Mutating a minibinder against a Nitrospirota acetyltransferase

The target is the [ribosomal protein bS18]-alanine N-acetyltransferase from an unclassified Nitrospirota bacterium.

Target sequence: MTEILFQRMKEEDLPEVLGIATLSFTAPWSEALFRIELQSPLSRPIVARQQGRIAGYLCSNLVLDEAQVLDLAVRPDLRRQGIASALIRETLACLRGKGCRAVFLEVRASNRAALALYAAEGFEVTGTRKNYYTSPLEDAVTMVLRFNS

Starting binder sequence: SEEVAEAFREAKANPNTPPLTIRTDEGVRFYIDSTDDVIIIVGANDRTDYRFRLAYDIKEDVLYLVRGGEAREIAPTAESVLERAEELMEDN

All structures and binding effects described here come from computation, and none has been tested experimentally.

The first mutant carries Tyr31→Ala in the binder's second strand, and computed binding goes down. Tyrosine rests against the target's Leu42 and Val63, whereas alanine reaches only Val63. Other binder residues move in on Leu42, but contacts with target Pro41 and Gln39 disappear. This hydrophobic patch probably needs a larger side chain to cover it.

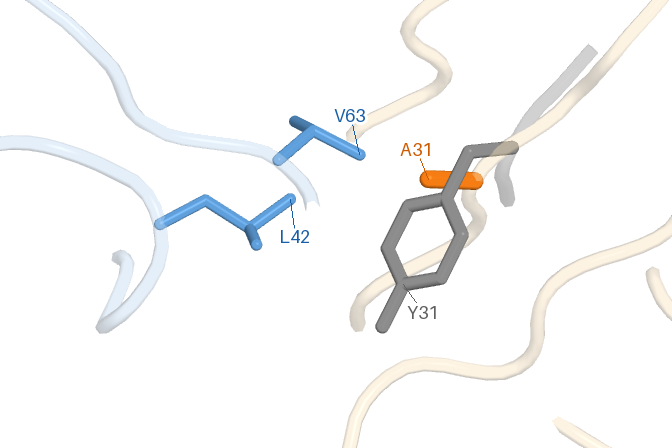
Tyr31→Ala beside target Leu42 and Val63, with the old side chain in gray, the new one in orange and target residues in blue. Each close-up shows one of several predicted models, with close polar atoms joined by dashes; the discussion ignores those that don't recur across predictions.

Asp91→Asn, near the binder's C-terminus, leaves predicted binding about the same. Neither side chain makes lasting contact with the target, so the charge seems to matter little.

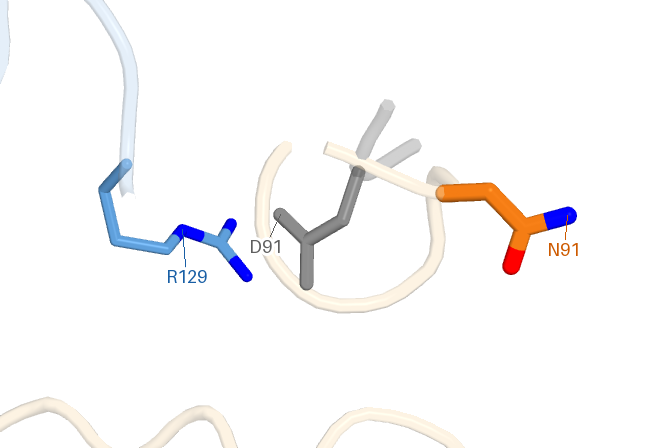
Asp91→Asn, shown with target Arg129.

With Ala55→Val in the binder's fourth strand, computed binding holds steady. Valine keeps alanine's contact with Ile36 on a target helix and adds Leu33, while binder Asp37 loses touch with target Gln39. The extra bulk fits but brings no net benefit.

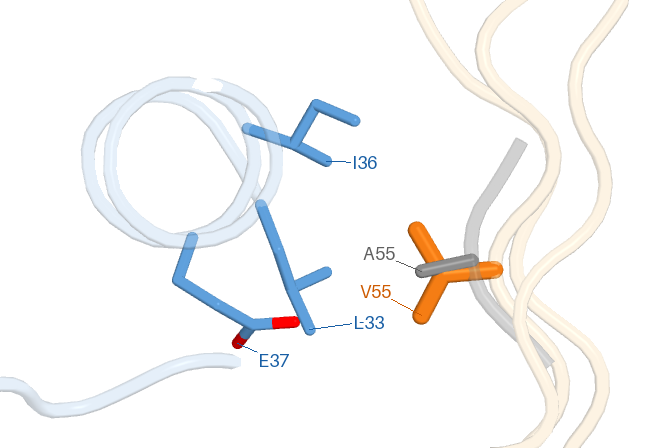
Ala55→Val beside target Leu33, Ile36 and Glu37.

The Asp91→Trp mutant is predicted to bind much like the parent sequence. The large ring reaches target Tyr132, which aspartate does not, but a contact made from the end of the chain may be too peripheral to count.

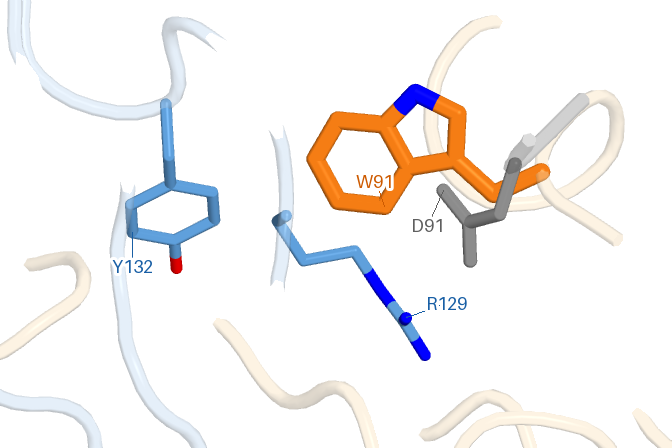
Asp91→Trp with target Arg129 and Tyr132.

Val62→Thr, in the binder's fifth strand, has no appreciable effect on computed binding. A hydroxyl replaces a methyl group at a position that engages the target in neither form.

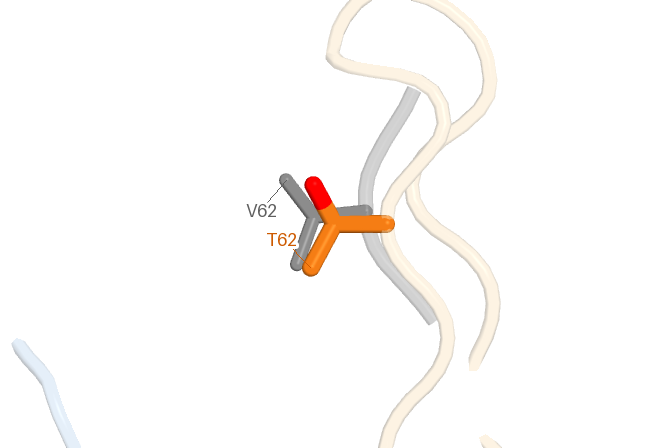
Val62→Thr, with no target residue near enough to draw.

Combining Arg29→Ala, Tyr50→Met and Asp91→Glu also leaves predicted binding level. Alanine gives up the salt bridge to target Glu66, and methionine keeps tyrosine's contact with target Arg129 but not Tyr132. The binder's new Glu91 forms a salt bridge with Arg129. These changes may cancel, or each may be minor.

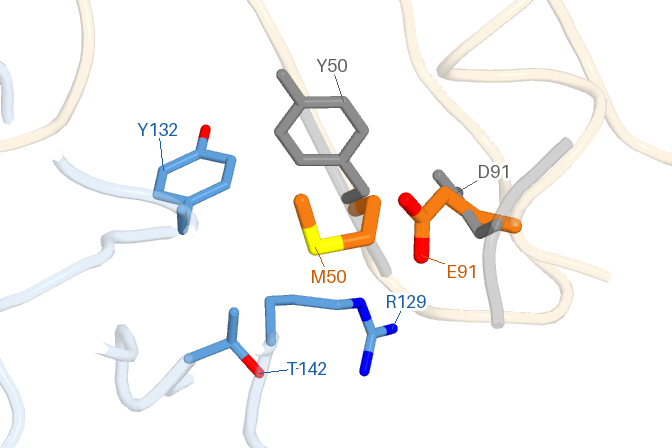
Tyr50→Met and Asp91→Glu near target Arg129, Tyr132 and Thr142.

The mutant with Ile40→Leu, Glu70→Phe and Glu87→Gln is expected to be a weaker binder. In the binder's sixth strand, Glu70 pairs with target Arg108 and lies against Tyr133; phenylalanine does neither and only grazes target Trp29. Leucine retains target Leu42 but loses Ser40, and position 87 loses a faint contact with target Arg129. Hydrogen bonds to target Ser30 and Ser43 also vanish. The broken salt bridge is a plausible cause, though it is not tested alone.

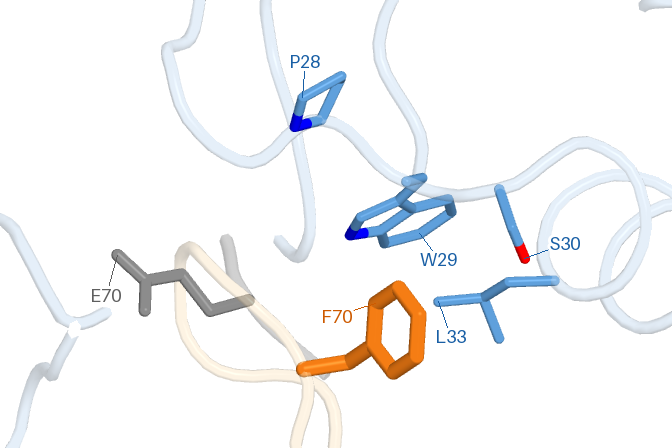
Glu70→Phe near target Pro28, Trp29, Ser30 and Leu33, with the old binder superimposed on the new pose.

Together, Arg51→Met, Arg67→Glu and Glu70→Ile are predicted to diminish binding. Methionine lies against target Gln68 and Phe104 but cannot reproduce arginine's salt bridge with Glu66. Glutamate at 67 stays beside target Tyr132 without the hydrogen bond to its backbone, and isoleucine keeps target Tyr133 but loses Arg108. The surviving surface contacts apparently do not make up for the missing polar ones.

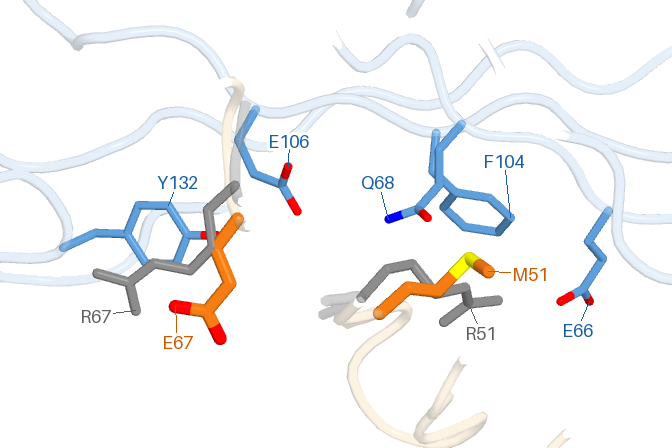
Arg51→Met and Arg67→Glu among target Glu66, Gln68, Phe104, Glu106 and Tyr132.

Computed binding is essentially unchanged by Tyr31→Phe. The ring still covers target Leu42 and Val63, which suggests that the hydroxyl is dispensable.

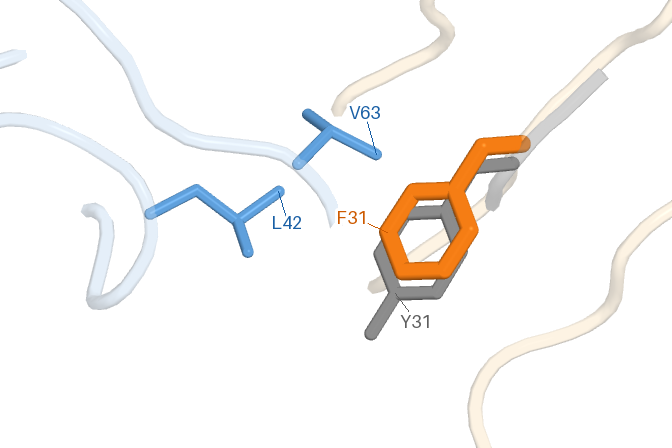
Tyr31→Phe beside target Leu42 and Val63.

Tyr31→Trp is likewise expected to bind about as well as the parent sequence. Like alanine, tryptophan keeps target Val63 and loses Leu42, so that loss alone does not explain the alanine result. Aromatic bulk may matter more here than the exact partners.

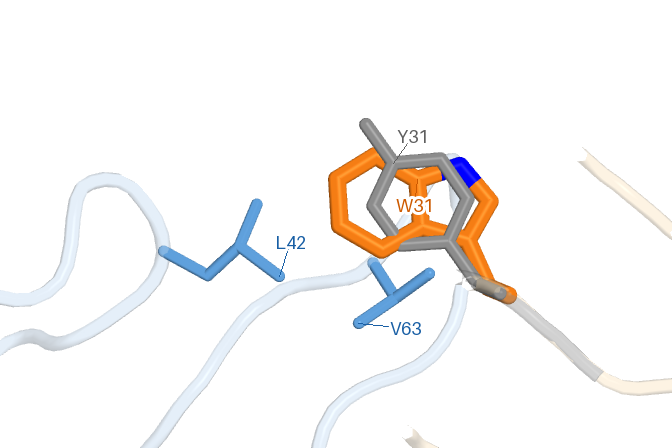
Tyr31→Trp beside target Leu42 and Val63.

Asp25→Glu makes no real difference to predicted binding. This binder loop residue keeps its charge and stays clear of the target at either length.

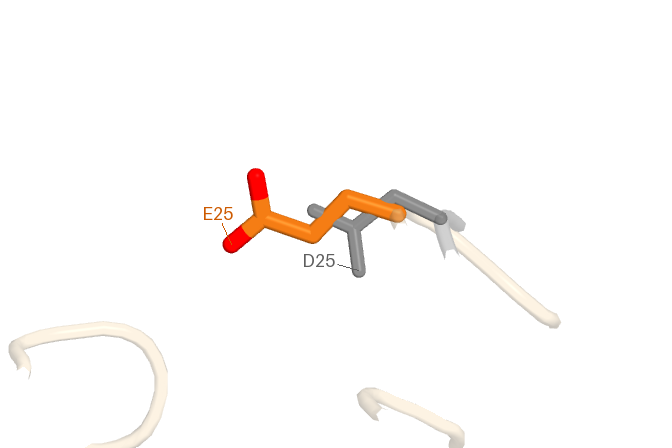
Asp25→Glu, with no target residue close enough to show.

A mutant carrying Arg51→Leu, Gly68→Arg and Glu70→Tyr is predicted to bind more weakly. The salt bridges to target Glu66 and Arg108 from positions 51 and 70 are lost, although leucine engages target Gln68 and Phe104, and tyrosine reaches Ala27, Tyr133 and Thr134. In the parent sequence, the backbone of binder Gly68 hydrogen-bonds to target Glu106 and Tyr133. Arginine makes only glancing contacts, and neighboring Gly69 loses its backbone bond to target Leu70. This loop may need glycine's small size and flexibility to seat properly.

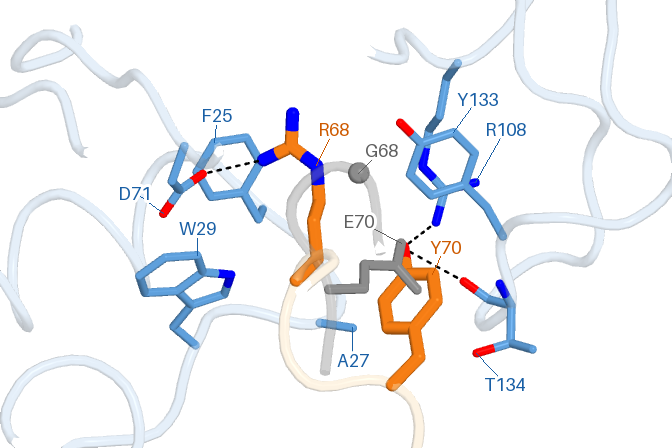
Glu70→Tyr and Gly68→Arg near target Trp29, Asp71, Arg108, Tyr133 and Thr134, with the old binder overlaid on the new pose.

With Ile40→Leu, Arg51→Lys and Glu87→Leu, computed binding goes down. Lysine preserves the salt bridge to target Glu66, and position 87 gives up only its marginal contact with target Arg129. As in the earlier mutant containing Ile40→Leu, the contact with target Ser40 disappears, as does the hydrogen bond from binder Arg53 to target Ser43. Isoleucine's shape may suit this strand better, but both mutants also alter Glu87, so the cause remains uncertain.

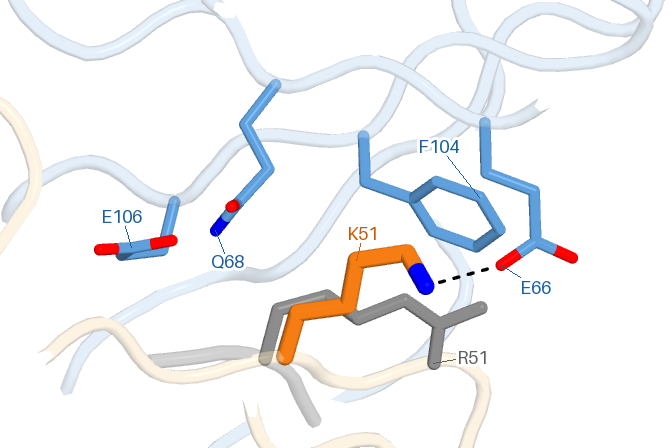
Arg51→Lys among target Glu66, Gln68, Phe104 and Glu106.

Tyr64→Phe, in the binder's fifth strand, is predicted to boost binding. Removing the hydroxyl sacrifices a hydrogen bond to target Ser30, but the ring now touches Ala32 as well as Leu33 and Ile36. Nearby, the backbone of binder Gly69 switches its hydrogen bond from target Leu70 to Trp29. A wholly nonpolar ring probably settles better against this hydrophobic helix face. The mutant becomes the parent sequence.

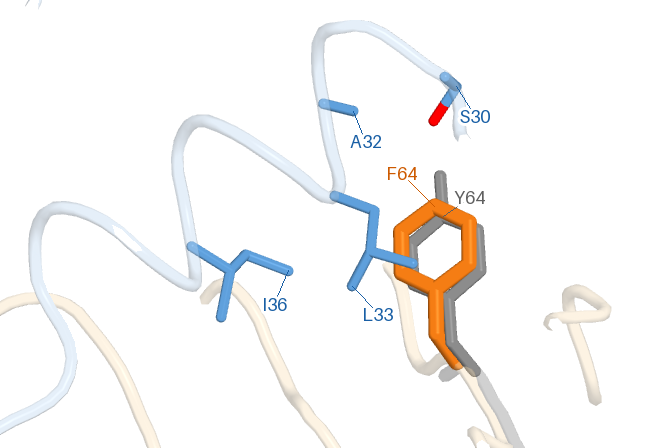
Tyr64→Phe beside target Ser30, Ala32, Leu33 and Ile36.

Adding Thr21→Arg, Tyr50→Phe and Arg53→Tyr makes computed binding go up. Arginine reaches from the binder's first strand to target Leu64, where threonine had no partner. Phenylalanine at 50 keeps target Arg129 and Tyr132 and gains Glu106 and Thr142. Tyrosine at 53 exchanges the salt bridge with target Glu37 for a hydrogen bond and close contact, retaining Ser43 and Leu70 but losing the bond to Ser40. A broader, snugger fit may explain the gain, though no single mutation can be credited. All three are carried into the new parent sequence.

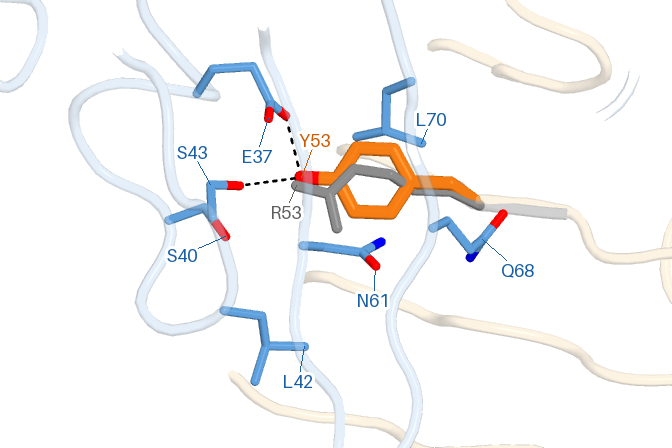
Arg53→Tyr surrounded by target Glu37, Ser40, Leu42, Ser43, Asn61, Gln68 and Leu70.

The combination of Tyr31→Asn, Val38→Gln and Phe50→Arg is expected to give a weaker binder. Asparagine holds on to target Val63 but loses Leu42 and Leu64, recalling the alanine mutant. Glutamine trades valine's nonpolar contact with target Ile36 for hydrogen bonds to the backbone of Ile36 and Ser40. Arginine at 50 keeps only target Arg129, placing two positive charges together. Both charge repulsion and poorer hydrophobic coverage could contribute.

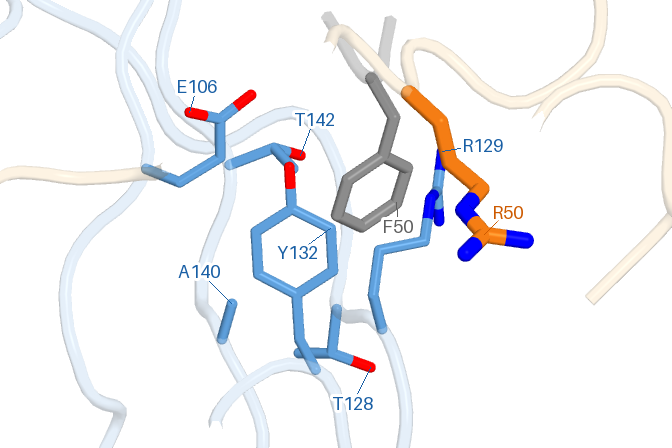
Phe50→Arg near target Glu106, Thr128, Arg129, Tyr132, Ala140 and Thr142.

Phe50→Trp, Arg51→Val and Phe52→Gln together leave predicted binding near that of the parent sequence. Tryptophan touches only target Arg129, and position 52 merely brushes target Gln68 before and after. Valine keeps target Gln68 and Phe104 but loses the Glu66 salt bridge, and its backbone bonds to Arg129 instead of Glu106. A salt bridge between binder Asp49 and target Arg146 may compensate. Arg51 is evidently replaceable in this setting.

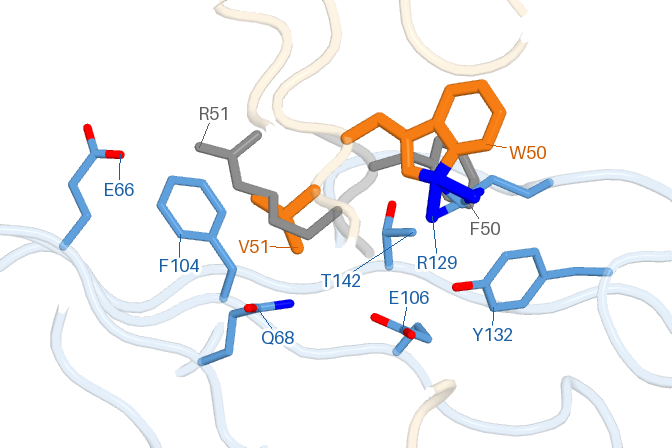
Arg51→Val and Phe50→Trp among target Glu66, Gln68, Phe104, Glu106, Arg129, Tyr132 and Thr142.

For Asp49→Gly, Phe50→Leu and Phe52→Val, computed binding stays about level. Glycine forfeits aspartate's contacts with target Phe104 and Val144 and its hydrogen bond to Thr126. Leucine keeps target Arg129 and Tyr132 but not Glu106 or Thr142, and position 52 still only skims target Gln68. The contacts do not explain why these losses cost so little.

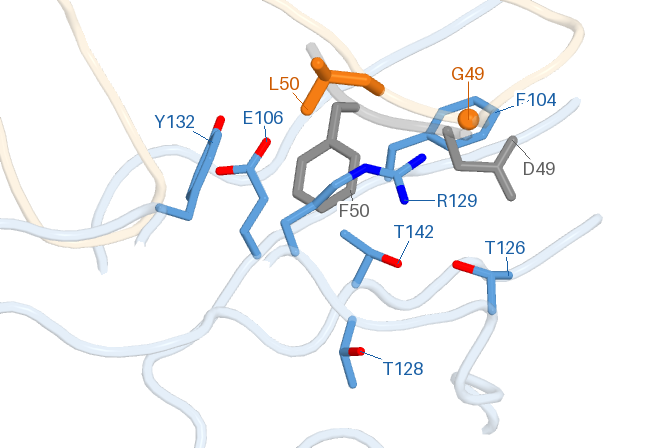
Phe50→Leu and Asp49→Gly near target Phe104, Glu106, Thr126, Thr128, Arg129, Tyr132 and Thr142.

The best design overall carries Thr21→Arg, Tyr50→Phe, Arg53→Tyr and Tyr64→Phe. It has a confidently modeled interface and is predicted to bind far more tightly than the starting binder.

Final binder sequence: SEEVAEAFREAKANPNTPPLRIRTDEGVRFYIDSTDDVIIIVGANDRTDFRFYLAYDIKEDVLFLVRGGEAREIAPTAESVLERAEELMEDN

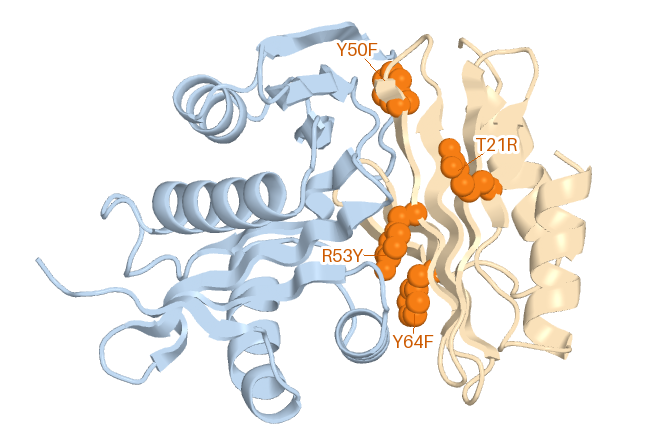
The whole final complex, with the target in pale blue, the binder in pale orange and side chains that differ from the start as orange spheres.

Against this target, the predictions favor aromatic side chains over the hydrophobic patches. The clearest cases are phenylalanine at binder position 64, against target Ala32, Leu33 and Ile36, and any of tyrosine, phenylalanine or tryptophan at binder position 31, over target Val63. Binder Arg21, Phe50 and Tyr53 are favored as a set, meeting the target at Leu64, around Arg129 and Tyr132, and at Glu37 and Ser43, respectively. Position 50 also accepts other nonpolar residues in the combinations tried.

On evidence from combined mutations only, the predictions also favor keeping binder Glu70 opposite target Arg108, Gly68 for its backbone bonds to target Glu106 and Tyr133, and Ile40 beside target Ser40 and Leu42. They argue against a small side chain at binder position 31 and, less firmly, against a positive charge at 50, next to target Arg129. The substitutions tried at binder positions 25, 55, 62 and 91 offer no predicted gain, even when they add a contact.